Scientist: What is the target, and where does the antibody sit on it?

Colleague: It is a DUF3237 domain-containing protein from Terrabacteria group bacterium ANGP1. The site covers several strands and their adjoining loops, mixing acidic and basic side chains with nonpolar patches. The structures and binding effects we discuss are all model predictions, so experiments might show something different.

Scientist: The target sequence is: MRLEPLCRLEMQYEPDAAWLRPYGDKEGAAFGYGRGTVEGPRLRGKGVWANHPRRREDGVWCPDCHGFITTDEGVKIIFTLQGYSIDEATPAVRRAIVAAIWFRAQDERYRWLNYHICVGEGEIDETTEMWWFNISAVVNETAVAPPKIAWAKAPWA

The starting antibody Fv, numbered sequentially along each chain, is: VH: QVQLVESGGGVVQPGRSLRLSCAASGFTSDDKPAHWVRQTTGKGLEWVAIIKSDEGKKYYADSVKGRLTISRDNSKNTLYLQMNSLRVEDTALYYCARVARSTDPNKGNQIIWGQGTMVTVSS VL: DIQMTQSPSTLSASVGDRVTITCRASQSVKDYLAWYQQKPGKAPNLLIYKASYLQSGVPSRFSGSGSGTEFTLTISSLQPDDFATYYCQQTDSDFTFGQGTRVEIK

What happens with heavy-chain I50K + light-chain Y49K?

Colleague: Predicted affinity is far lower, so the starting design remains the parent. Heavy-chain Ile50 rests against target Pro91, and light-chain Tyr49 against target Thr128. With both lysines, the antibody cannot be placed reliably. Putting charges into these packing positions may be costly, but neither can be blamed alone.

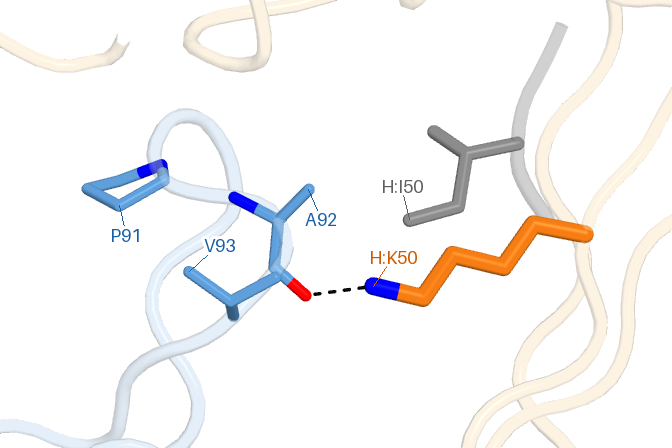
Heavy-chain I50K near target Pro91, Ala92 and Val93, with the old side chain gray, the new one orange and target residues blue. These views use one predicted model apiece and draw its polar contacts as dashes; the description keeps to bonds found in a majority of the models.

Scientist: How about heavy-chain D30T + light-chain Y32F?

Colleague: The candidate comes out level in the prediction, and the parent stays. Heavy-chain Thr30 hydrogen-bonds to target Arg21, which the aspartate only grazes. Light-chain Phe32 loses the tyrosine's bond to target Glu123, but still packs against target Arg94 and adds Trp132. The gains and losses may cancel.

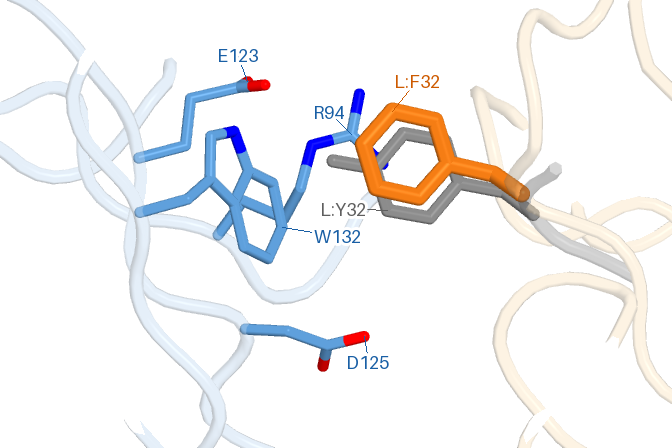
Light-chain Y32F with target Arg94, Glu123, Asp125 and Trp132.

Scientist: And heavy-chain Y59N + N109T?

Colleague: That pair is predicted to impair binding and is dropped. Heavy-chain Tyr59 lies across target Ala89, Thr90 and Pro91 and bonds to the Thr90 backbone, whereas asparagine hardly reaches this loop. Heavy-chain Thr109 preserves the hydrogen bond to target Glu129, so the missing ring is the likelier cause.

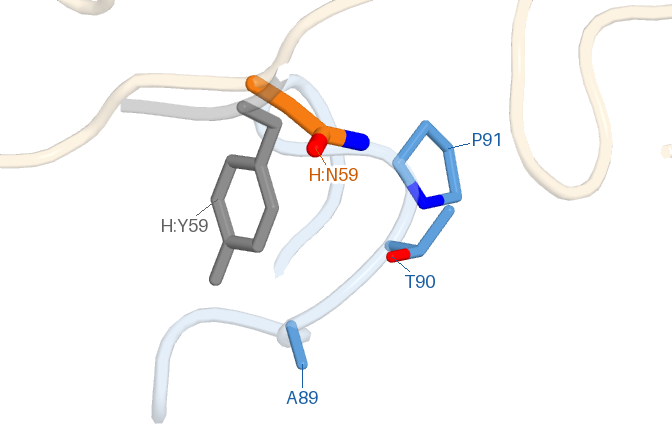
Heavy-chain Y59N beside target Ala89, Thr90 and Pro91.

Scientist: What does heavy-chain G108T + I111L do?

Colleague: Predicted affinity is about the same, and neither substitution is kept. The glycine brushes target Pro15 and the isoleucine packs against target Thr127, while neither replacement holds a steady contact. Those original contacts probably contribute little.

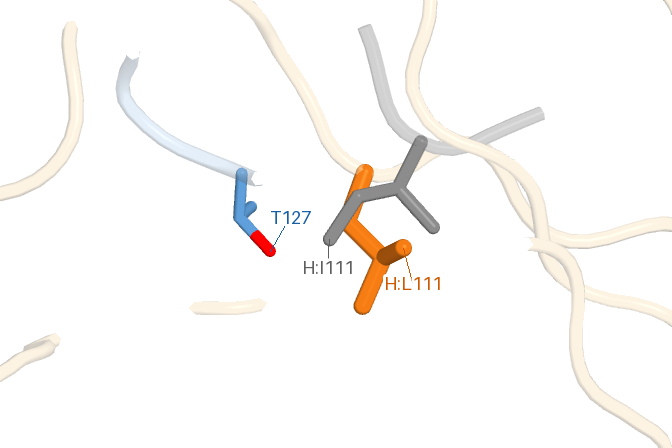
Heavy-chain I111L near target Thr127.

Scientist: What about heavy-chain T28W + light-chain F95L?

Colleague: The calculation has no real preference, so the parent stands. Heavy-chain position 28 makes no lasting target contact either way. Light-chain Phe95 covers target Pro91, Ala92 and Val93, while leucine reaches only Pro91. Heavy-chain Trp47 now meets that proline too, perhaps compensating.

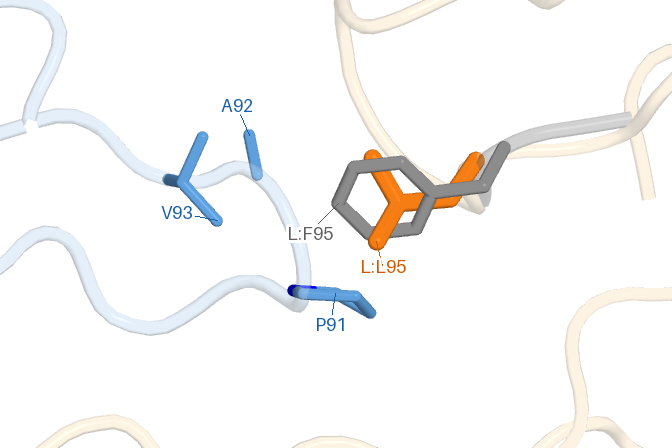
Light-chain F95L with target Pro91, Ala92 and Val93.

Scientist: How does light-chain D94T + F95Y fare?

Colleague: It comes out ahead in the prediction and becomes the parent. Light-chain Tyr95 keeps a ring against target Pro91 and Ala92 and adds hydrogen bonds to the target backbone at Pro91 and Val93. A hydroxyl can both donate and accept, which suits exposed loop backbone. Light-chain position 94 only skims the proline before and after, so tyrosine is the likelier contributor.

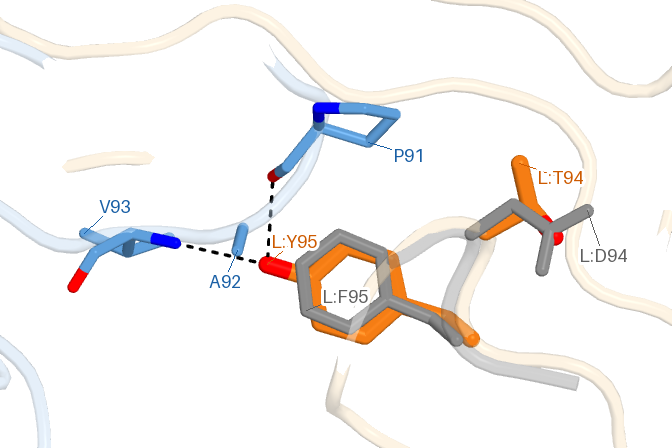
Light-chain D94T + F95Y beside target Pro91, Ala92 and Val93.

Scientist: From there, what of heavy-chain G108R + N109F?

Colleague: Predicted affinity is higher, and both carry forward. Heavy-chain Arg108 reaches much farther than glycine, lying against target Gln12 and bonding to the target Tyr13 backbone, though it nears the target's positive Arg35. Heavy-chain Asn109 in the parent bonds to the target Thr127 backbone and touches Glu129; phenylalanine instead covers target Thr127 and Thr128. Added packing from either substitution could explain the gain.

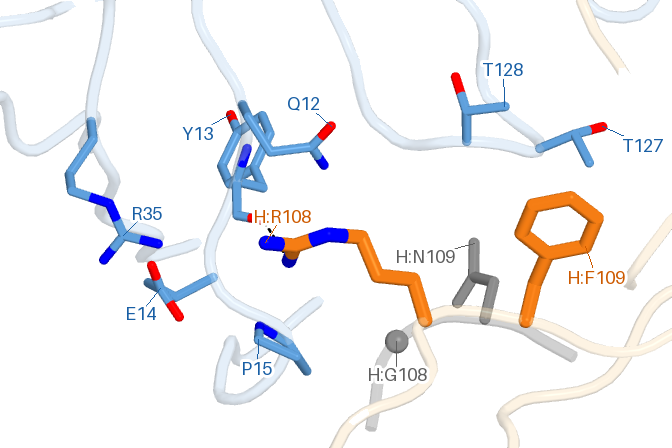
Heavy-chain G108R + N109F with target residues including Gln12, Tyr13, Thr127 and Thr128.

Scientist: What happens with heavy-chain P33K + R108A?

Colleague: The calculation strongly disfavors it, and it is discarded. Heavy-chain Lys33 trades proline's packing against target Val93 for salt bridges to target Glu126 and Glu129. Heavy-chain Ala108 still touches target Gln12 but loses the bond to Tyr13. The antibody also shifts, and heavy-chain Lys52 lets go of the target backbone at Thr90 and Ala92. The new salt bridges apparently cannot repay the disturbed fit.

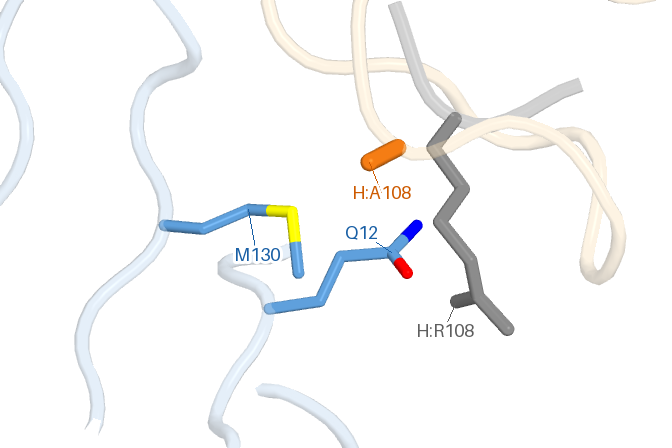
Heavy-chain R108A near target Gln12 and Met130, with the old binder laid onto the new pose.

Scientist: And heavy-chain D54E + V99F?

Colleague: Predicted affinity is lower, so the parent stays. In the parent, heavy-chain Asp54 forms a salt bridge with target Arg55, but the longer glutamate finds no stable partner. The bridge from heavy-chain Lys57 to target Asp87 also disappears. Heavy-chain Phe99 meets target Thr127 as valine does, so the lost bridges may be responsible, although extra bulk could matter too.

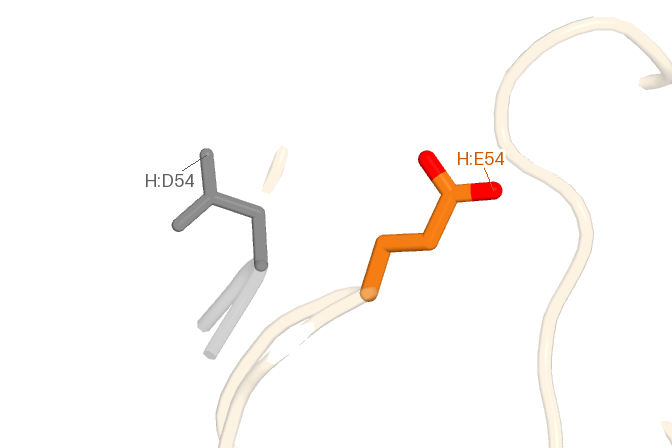
Heavy-chain D54E with the old binder laid onto the new pose and no target residue close enough to draw.

Scientist: How about heavy-chain F109N + light-chain Y95F?

Colleague: This candidate comes out behind in the prediction and is set aside. Asparagine gives up the ring's packing against target Thr127 and Thr128. Light-chain Phe95 still lies against the target's Pro91 loop but has no hydroxyl to bond with its backbone. Either loss could account for the decline.

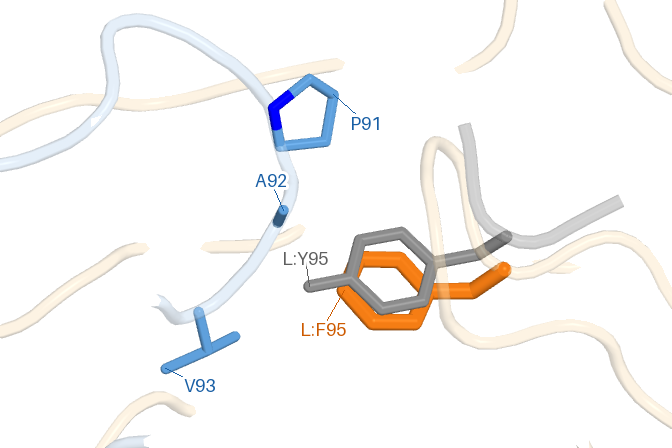
Light-chain Y95F with target Pro91, Ala92 and Val93.

Scientist: What does heavy-chain D54Q + E55S give?

Colleague: Predicted binding is essentially unchanged, and the parent is retained. Heavy-chain Gln54 replaces the salt bridge to target Arg55 with packing and bonds to target Trp61. Heavy-chain Ser55 bonds to target Asp87, where the glutamate has no regular contact. These new contacts may make up for the bridge.

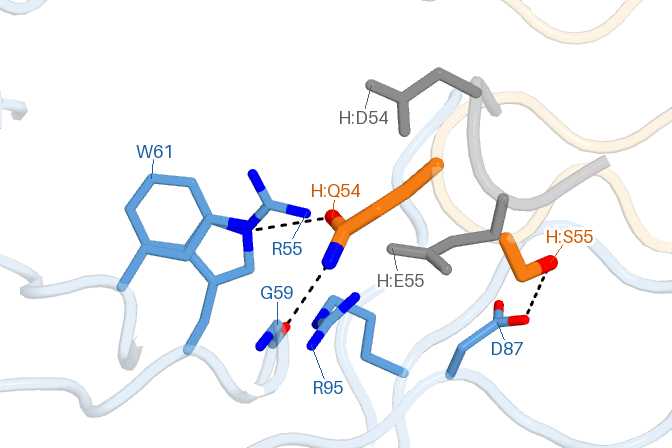
Heavy-chain D54Q + E55S near target Arg55, Trp61 and Asp87, with the old binder laid onto the new pose.

Scientist: And heavy-chain F109W + light-chain Y95F?

Colleague: It is disfavored by the calculation and not kept. Tryptophan covers target Thr127 and Thr128 just as phenylalanine does, while light-chain Phe95 again loses the backbone bonds and now touches only target Pro91. That strengthens the case for the hydroxyl, though tryptophan may carry its own cost.

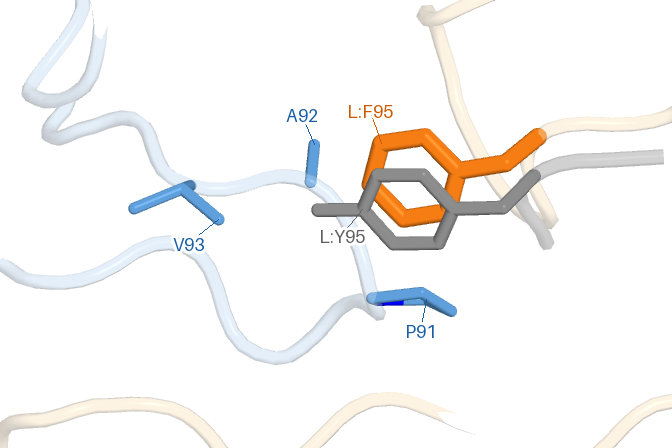
Light-chain Y95F beside target Pro91, Ala92 and Val93.

Scientist: What about heavy-chain F109N + light-chain K30N?

Colleague: Together they are predicted to impair binding, so the parent holds. Heavy-chain Asn109 bonds to target Glu129 but no longer covers the two threonines. Light-chain Asn30 loses lysine's salt bridge to target Glu123. Removing a positive charge from beside target Arg94 seems insufficient to offset these losses.

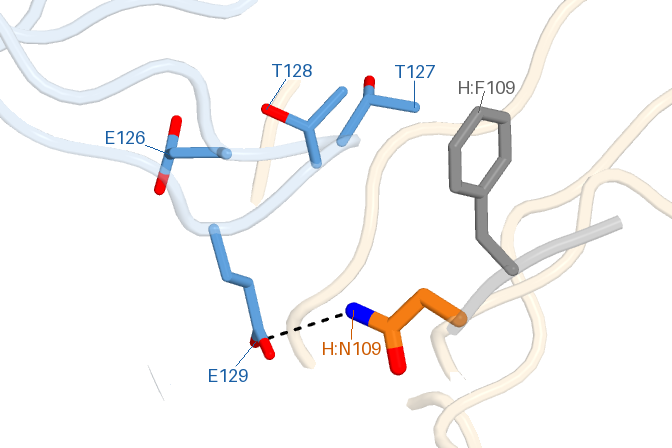
Heavy-chain F109N with target Glu126, Thr127, Thr128 and Glu129.

Scientist: How does heavy-chain Y59V + light-chain D92Y fare?

Colleague: It falls far behind in the prediction and is dropped. Heavy-chain Val59 keeps only target Pro91 among the tyrosine's contacts. Light-chain Tyr92 retains its backbone bond to target Arg94 but cannot form aspartate's salt bridge, and the antibody moves on the target. Weakening two holds on the same stretch plausibly explains the large effect.

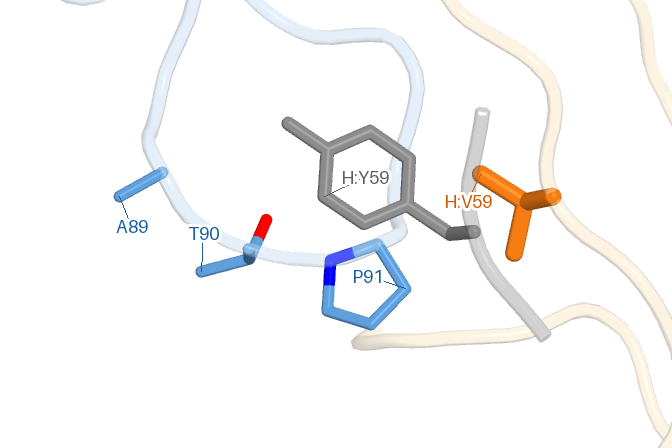
Heavy-chain Y59V near target Ala89, Thr90 and Pro91.

Scientist: What happens with light-chain Y32F + T91D?

Colleague: Predicted affinity is lower, leaving the parent in place. Light-chain Asp91 keeps the backbone bond to target Arg94 but brings a negative charge close to target Asp125. Light-chain Phe32 again loses its bond to target Glu123. Since Y32F also appears in a neutral pair, repulsion from the aspartate is the stronger suspect.

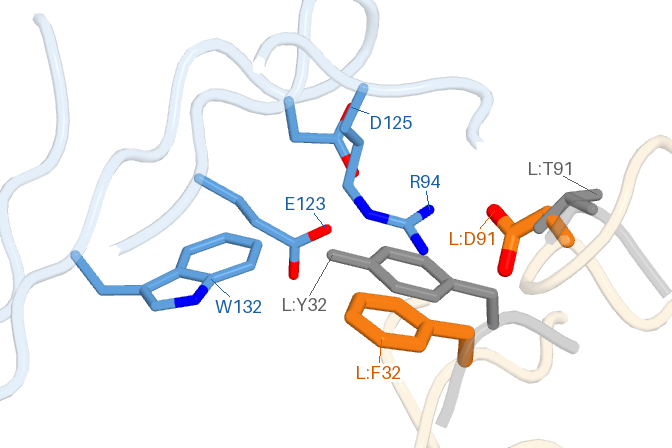
Light-chain Y32F + T91D with target Arg94, Glu123, Asp125 and Trp132.

Scientist: And heavy-chain K57M + light-chain K30R?

Colleague: This pair is predicted to improve binding, and both are kept. Heavy-chain Met57 packs against target Asp87 in place of a salt bridge. Light-chain Arg30, like lysine, bridges to target Glu123 while sitting near target Arg94. These local contacts do not clearly explain the gain, though a new bridge from heavy-chain Arg108 to target Glu14 may help.

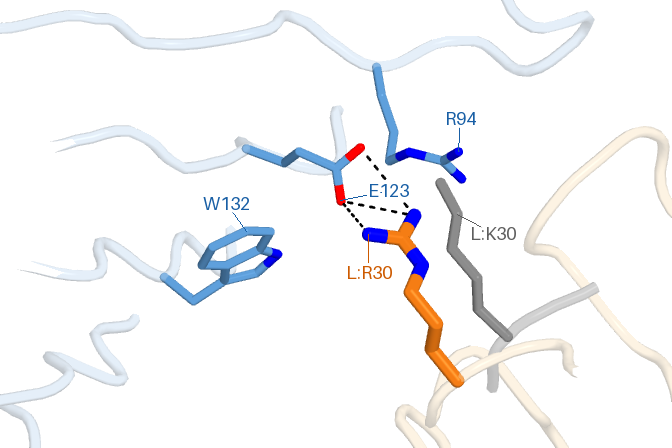
Light-chain K30R beside target Arg94, Glu123 and Trp132.

Scientist: Which design is best overall?

Colleague: That candidate, whose predicted affinity is far higher than the starting design's and whose modelled interface is confident. It carries heavy-chain K57M + G108R + N109F and light-chain K30R + D94T + F95Y.

Its sequence is: VH: QVQLVESGGGVVQPGRSLRLSCAASGFTSDDKPAHWVRQTTGKGLEWVAIIKSDEGMKYYADSVKGRLTISRDNSKNTLYLQMNSLRVEDTALYYCARVARSTDPNKRFQIIWGQGTMVTVSS VL: DIQMTQSPSTLSASVGDRVTITCRASQSVRDYLAWYQQKPGKAPNLLIYKASYLQSGVPSRFSGSGSGTEFTLTISSLQPDDFATYYCQQTDSTYTFGQGTRVEIK

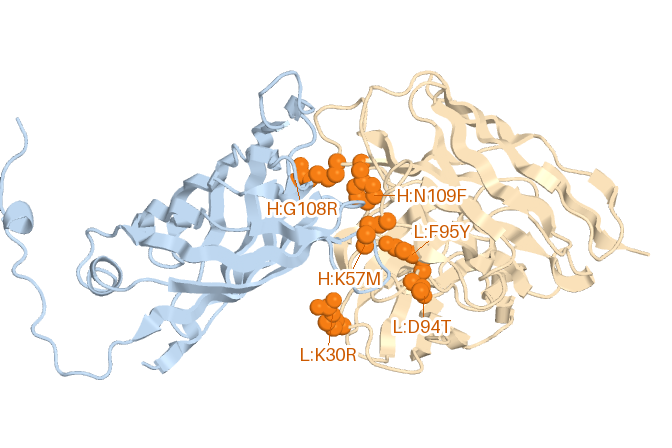
The whole final complex, with the target pale blue, the binder pale orange and side chains that differ from the start as orange spheres.

Scientist: So what does this target want from a binder?

Colleague: The predictions favor aromatic side chains against two target loops. On the loop containing Pro91 to Val93, they favor heavy-chain Tyr59 for packing and light-chain Tyr95 for packing plus a hydroxyl that reaches the backbone, with heavy-chain Pro33 and Ile50 as nonpolar neighbors. Over target Thr127 and Thr128, they favor heavy-chain Phe109.

Around those rings, the favored design matches charges: light-chain Asp92 with target Arg94, light-chain Arg30 with target Glu123, heavy-chain Lys52 with target Asp87 and Glu126, and heavy-chain Arg108 with target Glu14.

The calculation disfavors candidates that put lysine at heavy-chain 33 or 50 or light-chain 49, shrink heavy-chain Tyr59, remove the light-chain Tyr95 hydroxyl, or place an acid beside target Asp125. Because the substitutions come in pairs, each individual preference is an inference. Overall, the predictions favor adding polar contacts while preserving the packing on both loops.